Scientist: The target is a PIN-like domain-containing protein from Vibrionaceae.

Target sequence: MKIVLLDCDCVKADGYTFANEGQGAIKYIAVANHSAKLPKNPTGKPLGKVAPVFKNSSDFMLLYLLTKLLMRSKKLKGDNQHKIAIVTRDKALIEAIQMVAQRNNAQCYNYPRVRSLEADFYAR

Starting binder: NSLKRIFQVQLQANRDLHEEQVEEVRERKDLSGEERERLIREDERIYSEYGESLRKEKKRLQEAQRNQ

In silico complex, binder last:
Amino acid sequence: MKIVLLDCDCVKADGYTFANEGQGAIKYIAVANHSAKLPKNPTGKPLGKVAPVFKNSSDFMLLYLLTKLLMRSKKLKGDNQHKIAIVTRDKALIEAIQMVAQRNNAQCYNYPRVRSLEADFYAR
Amino acid sequence: NSLKRIFQVQLQANRDLHEEQVEEVRERKDLSGEERERLIREDERIYSEYGESLRKEKKRLQEAQRNQ
């Protein structure tokens, strides 16, 4: 399964609509401190969650949601390998997500911008 | 550098998922009580194993940090 993590406080995501959301092949986890920063789902509604405004709240929300997703997937399908895109320029967040990915035998790719997903991640 | 917080977040996510899944199994009235208990025991095993693995990894990284 492919998983896309969006740090919408760091990268511009509010102009994107993810047409593949809800079709099963790619799971999108987006977090921002304000709903206006979130991308859109196929119905045009904000895609993701709003975290409280305090230091690193979005980082911890992304880690929390990723961990829950990986553990739920492991229960349902066993040790299927996942591919994770972390879309941010925050080095501390990148390192934290890479640590979680390594623990779960998942491949992890970092992208500095949302548009890089089409250029690289979706073909992986 | 929030190594402790990174592991606390993962432990919380594991606990929350476990509680949600046990609640979902208890609502499976299409299953026998025996099958529900079997599924709950399996989820407890997965939850405990992942939690133990996280605590061991945290301990290893903390020890590596102190030795640098």

Colleague: All structures and binding outcomes here are computer predictions, not measurements.

Scientist: With the starting binder as the reference, what do D16T and L17F do together?

Colleague: In the binder's first helix, Asp16 lies against target Tyr64 and hydrogen-bonds to it, while Leu17 touches target Met71 and Arg72. Predicted binding is greatly reduced. The mutant cannot be placed reliably on the target, and this pair alone cannot show which substitution is responsible.

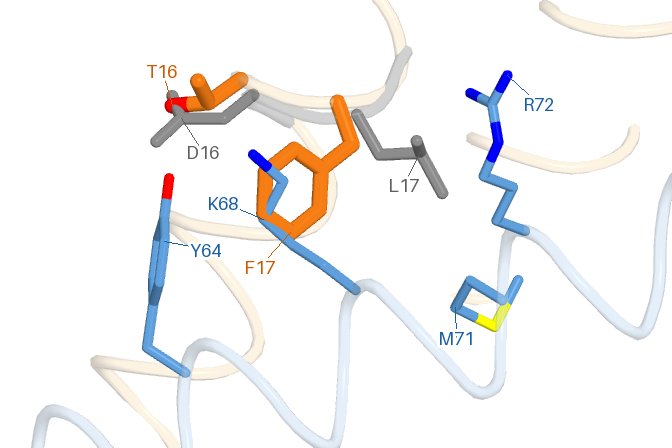
D16T and L17F overlaid on the reference pose near Tyr64, Lys68, Met71 and Arg72, with old side chains gray, new ones orange and target residues blue. Throughout, dashed lines are the polar contacts of just the one model drawn; the text follows the consensus of the predictions, so the two can differ.

Scientist: What about L17Y, replacing that leucine beside target Met71 and Arg72?

Colleague: The modelled interface deteriorates. Tyr17 keeps both contacts and reaches target Lys75, but binder Tyr50 loses its hydrogen bond to target Asn104. The new hydroxyl may be poorly accommodated, though the contacts do not settle the cause.

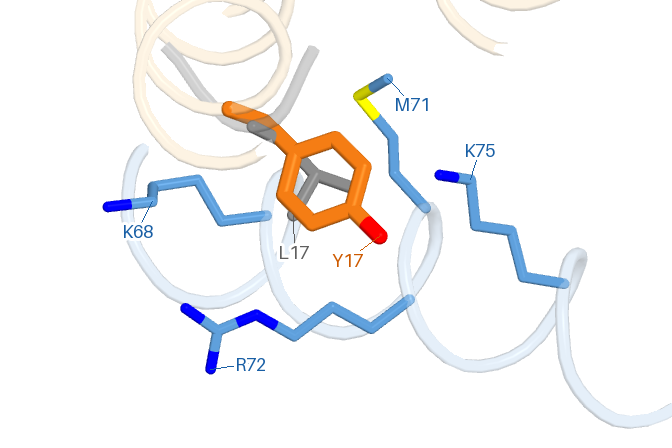
L17Y beside target Lys68, Met71, Arg72 and Lys75.

Scientist: And R5W with Q10I, both in the first helix?

Colleague: Arg5 rests against target Phe60, and Gln10 against target Thr67 and Val100. Predicted binding falls sharply, leaving no trustworthy arrangement to inspect. Tryptophan may be too bulky, or the branched isoleucine may fit poorly, but their effects cannot be separated.

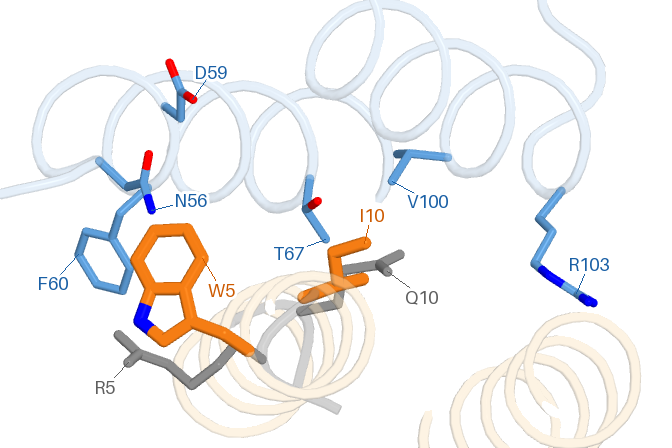
R5W and Q10I near target Phe60, Thr67, Val100 and Arg103.

Scientist: How does the mutant with A13F and R60I fare?

Colleague: Ala13 of the first helix nestles among target Tyr64, Thr67 and Lys68, while Arg60 of the second has no lasting target contact. The modelled interface deteriorates severely, and the binder's placement becomes uncertain. A phenyl ring probably overfills the alanine's space, although R60I could contribute.

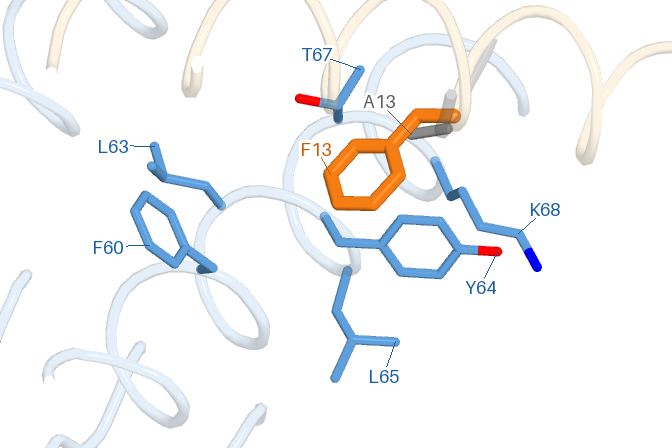
A13F overlaid on the reference pose, among target residues including Tyr64, Thr67 and Lys68.

Scientist: What happens with Q10L and E57L?

Colleague: Binder Gln10 touches target Thr67 and Val100, and Glu57, in the second helix, lies along target Arg103 and forms a salt bridge with it. Predicted binding is much reduced, with no dependable model of the complex. Leucine offers neither glutamine's amide nor glutamate's charge, and either loss might matter.

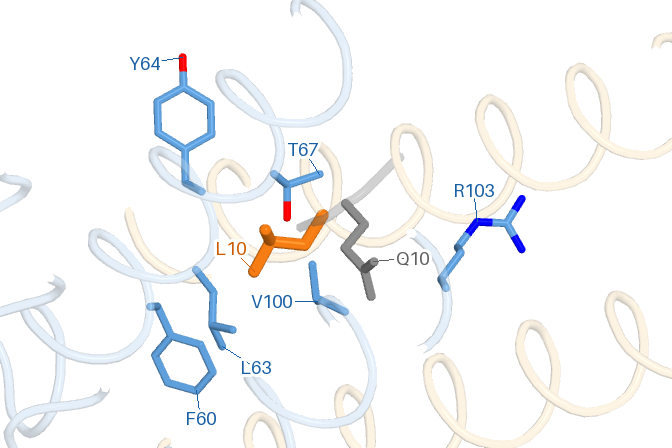
Q10L among target residues including Thr67, Val100 and Arg103.

Scientist: Phe7 in the first helix leans on target Met99. What does F7E do?

Colleague: It reduces predicted binding. Glu7 finds no stable partner, binder Gln10 loses target Val100, and binder Tyr50 loses its hydrogen bond to target Asn104. A carboxylate is probably a poor replacement for a ring covering nonpolar methionine.

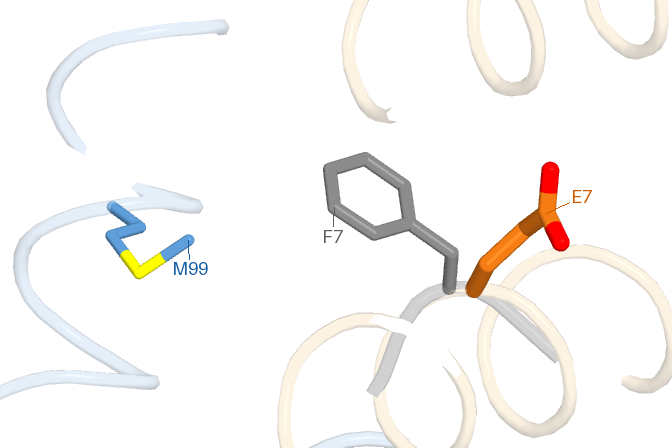
F7E beside target Met99.

Scientist: What about Q12I with E24D?

Colleague: Along the first helix, Gln12 only grazes target Tyr64, and Glu24 forms a salt bridge with target Arg72. Predicted binding is essentially unchanged, so the reference stays. Ile12 remains marginal, and the shorter Asp24 loses the bridge, suggesting that this charge pair contributes little.

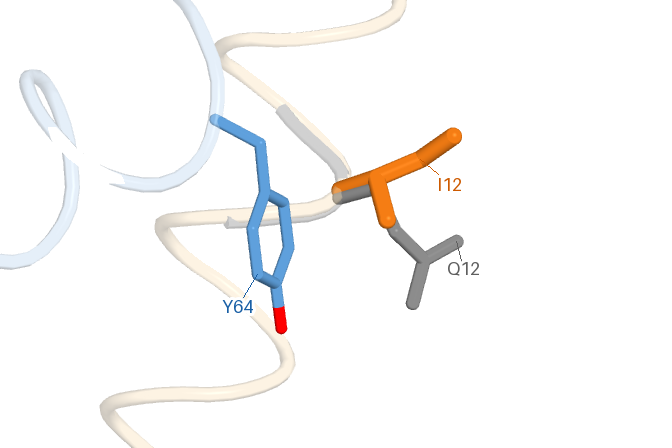
Q12I beside target Tyr64.

Scientist: And E57W alone, replacing the glutamate paired with target Arg103?

Colleague: The modelled interface deteriorates badly, and no new contacts can be assigned with confidence. Arg103 on the target seems to need an acidic partner, though tryptophan's bulk could also interfere.

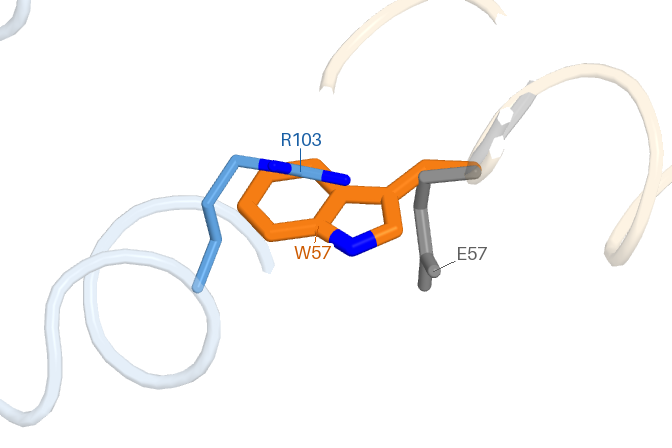
E57W overlaid on the reference pose beside target Arg103.

Scientist: What comes of combining F7D and E20S?

Colleague: Binder Phe7 covers target Met99, and Glu20, farther along the same helix, forms a salt bridge with target Lys68. There is a large drop in predicted binding, and the docking is unreliable. F7E makes the lost ring a plausible cause, but the lost charge pair may add to it.

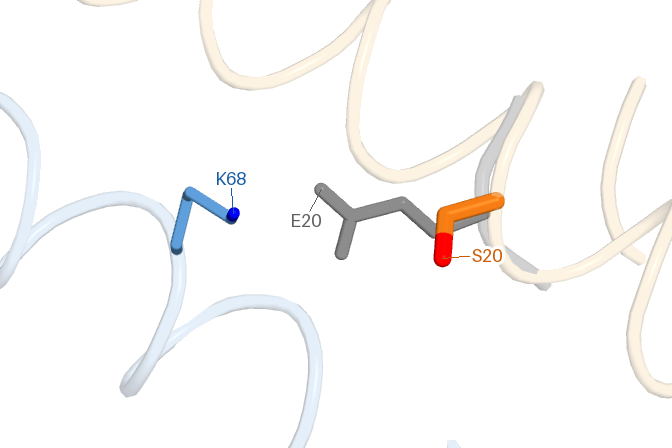
E20S overlaid on the reference pose beside target Lys68.

Scientist: What does D16L do, given the aspartate's contact and hydrogen bond with target Tyr64?

Colleague: Predicted binding is greatly reduced, with no convincing placement of the binder. Leucine's side chain cannot accept a hydrogen bond from tyrosine, so a well-positioned acceptor probably matters here.

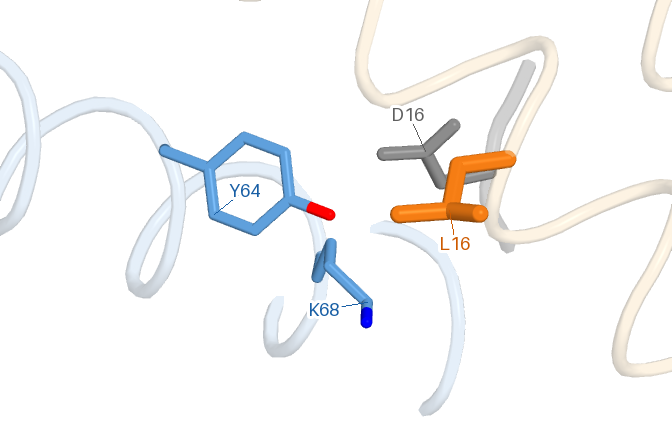
D16L overlaid on the reference pose near target Tyr64 and Lys68.

Scientist: How about E24A with E57H?

Colleague: These glutamates form salt bridges with target Arg72 and Arg103, respectively. The modelled interface deteriorates sharply, and its geometry is uncertain. Since the Arg72 bridge seemed dispensable earlier, E57H is the likelier cause, though it is not isolated.

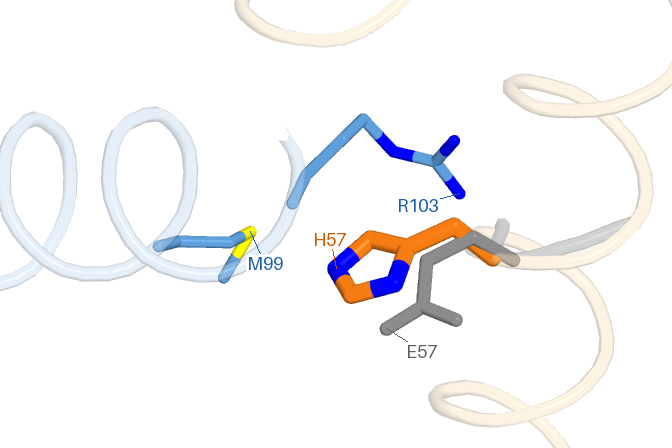
E57H overlaid on the reference pose near target Met99 and Arg103.

Scientist: And L17F by itself, where leucine touches target Met71 and Arg72?

Colleague: Predicted binding is improved, and this mutant becomes the reference. Phe17 keeps both contacts, binder Asn14 now meets target Met71, and binder Gln21 hydrogen-bonds to target Lys75. The bond from binder Tyr50 to target Asn104 disappears, as with L17Y, so that loss hardly explains their difference. The site seems to suit a ring without a hydroxyl. This also points to D16T as the trouble in the first mutant.

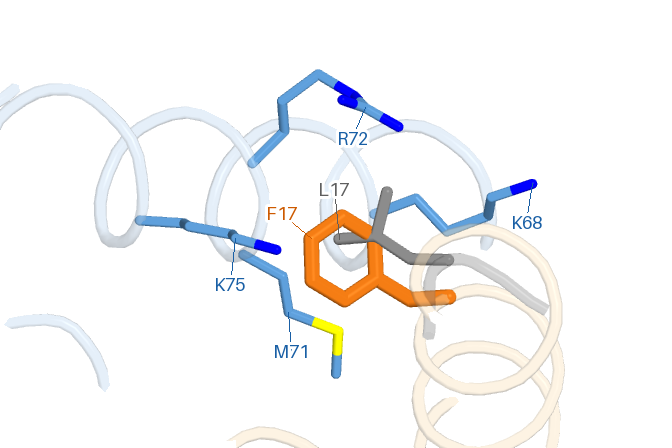
L17F beside target Lys68, Met71, Arg72 and Lys75.

Scientist: What do N1M and Y50E do to this reference?

Colleague: Asn1, at the binder's tip, has no regular partner, while Tyr50 of the second helix now touches target Met71 and Arg103. The modelled interface improves, and both substitutions are kept. Met1 settles against target Asp59 and Phe60, and binder Leu61 regains target Met99. Glu50 still touches Met71 and forms a salt bridge with Arg103, which binder Glu57 gives up. Either the added nonpolar contact or the relocated charge pair could explain the gain.

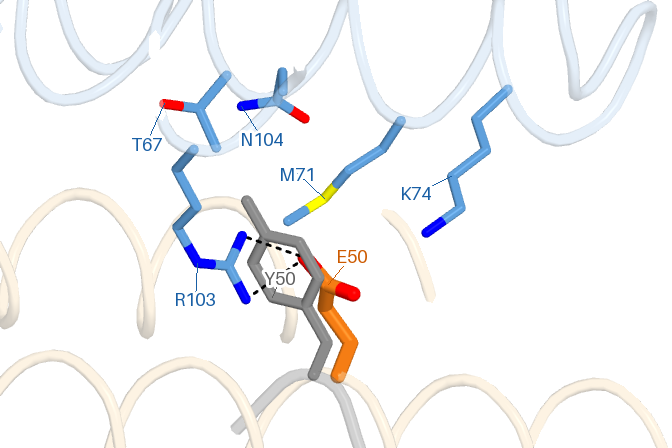
Y50E among target residues including Met71, Lys74 and Arg103.

Scientist: What about I46F, in the second helix?

Colleague: Ile46 makes no consistent target contact in the current reference. Predicted binding improves, so I46F is carried forward. Phe46 reaches target Met71, Lys74 and Lys75, binder Asp43 rests against Lys75, and binder Glu50 shifts from Met71 to Lys74. The larger ring probably fills a gap over the methionine and the lysines' hydrocarbon stems.

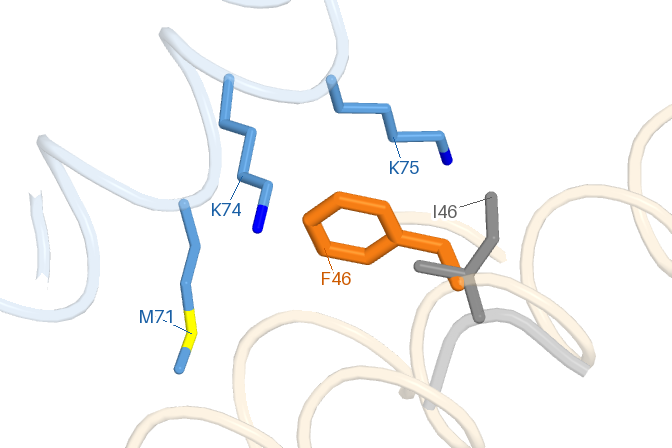
I46F beside target Met71, Lys74 and Lys75.

Scientist: Nearby, binder Asp43 both touches target Lys75 and pairs with its charge. What does D43E do?

Colleague: Predicted binding stays about the same, and the reference keeps Asp43. Glu43 holds the salt bridge without the close packing, so charge may matter more here than length.

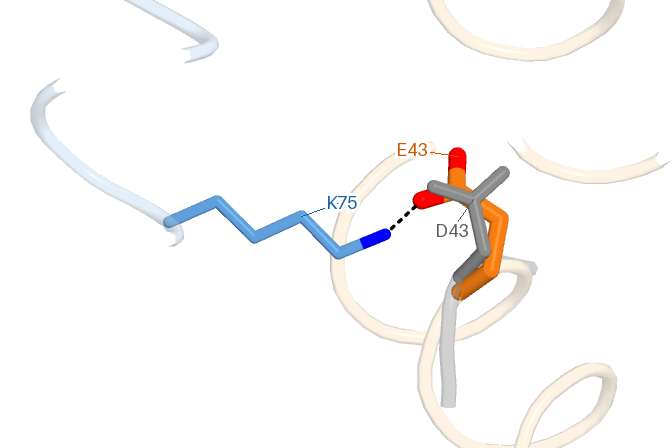
D43E beside target Lys75.

Scientist: And L54Y, where the second helix's leucine lies against target Arg103?

Colleague: The modelled interface deteriorates, so Leu54 stays. Tyr54 touches target Met71 as well as Arg103, and binder Glu57 recovers its Arg103 bridge, while binder Asp43 loses its packing against target Lys75. The bulkier ring may shift the helix unfavorably despite the added contacts.

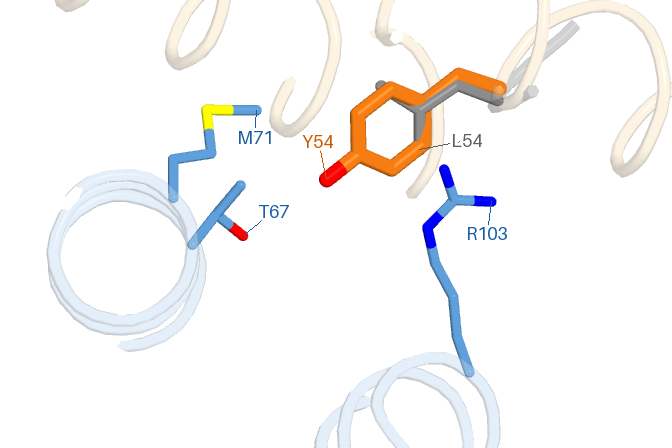
L54Y near target Thr67, Met71 and Arg103.

Scientist: What does E57D do, now that Glu57 only brushes target Arg103?

Colleague: It leaves predicted binding effectively unchanged and is not kept. Asp57 lies against Arg103 and forms a salt bridge, while binder Glu50 loses its own bridge to that arginine. The acids appear to trade roles with little net effect.

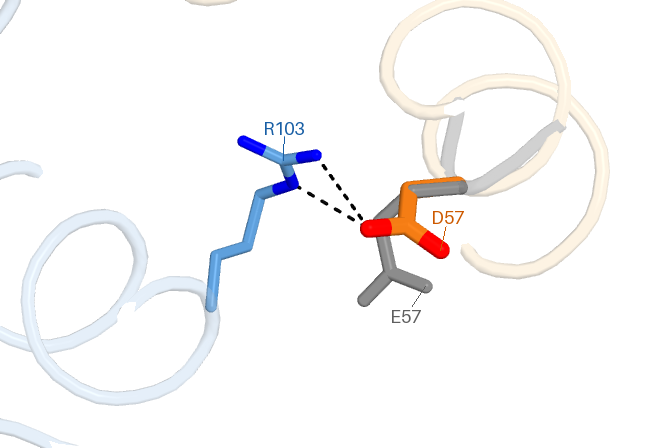
E57D beside target Arg103.

Scientist: Which design ranks highest overall?

Colleague: The one carrying N1M, L17F, I46F and Y50E. Its predicted binding is greatly improved over the start, and its interface is modelled with confidence.

Final binder: MSLKRIFQVQLQANRDFHEEQVEEVRERKDLSGEERERLIREDERFYSEEGESLRKEKKRLQEAQRNQ

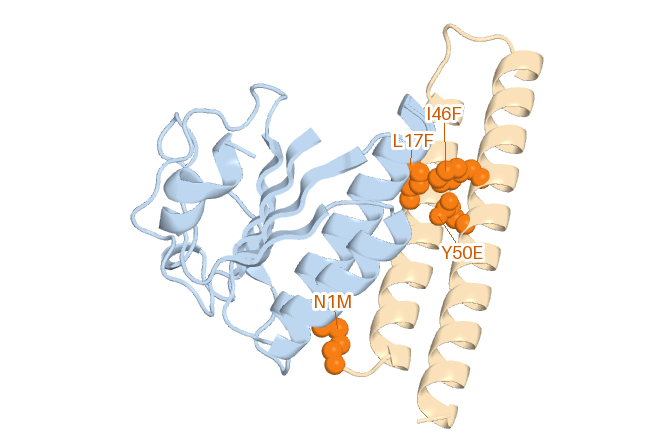
The final complex, with the target pale blue, the binder pale orange and side chains that differ from the start as orange spheres.

Scientist: So what does this target want from a binder?

Colleague: The predictions favor nonpolar cover for its helical face: binder Phe7 on target Met99, and binder Phe17 and Phe46 around target Met71. They also favor binder Asp16 as a hydrogen-bond acceptor for target Tyr64, and an acid at binder position 50 or 57 for target Arg103. Either acid at position 43 suits target Lys75.

Evidence from paired substitutions is less certain, but supports a small residue at binder position 13, methionine at position 1, and keeping Arg5, Gln10 and Glu20. Binder positions 12 and 24 look more tolerant. The predictions argue against an acid at position 7, tyrosine at 17 or 54, leucine or threonine at 16, and leaving target Arg103 without an acidic partner.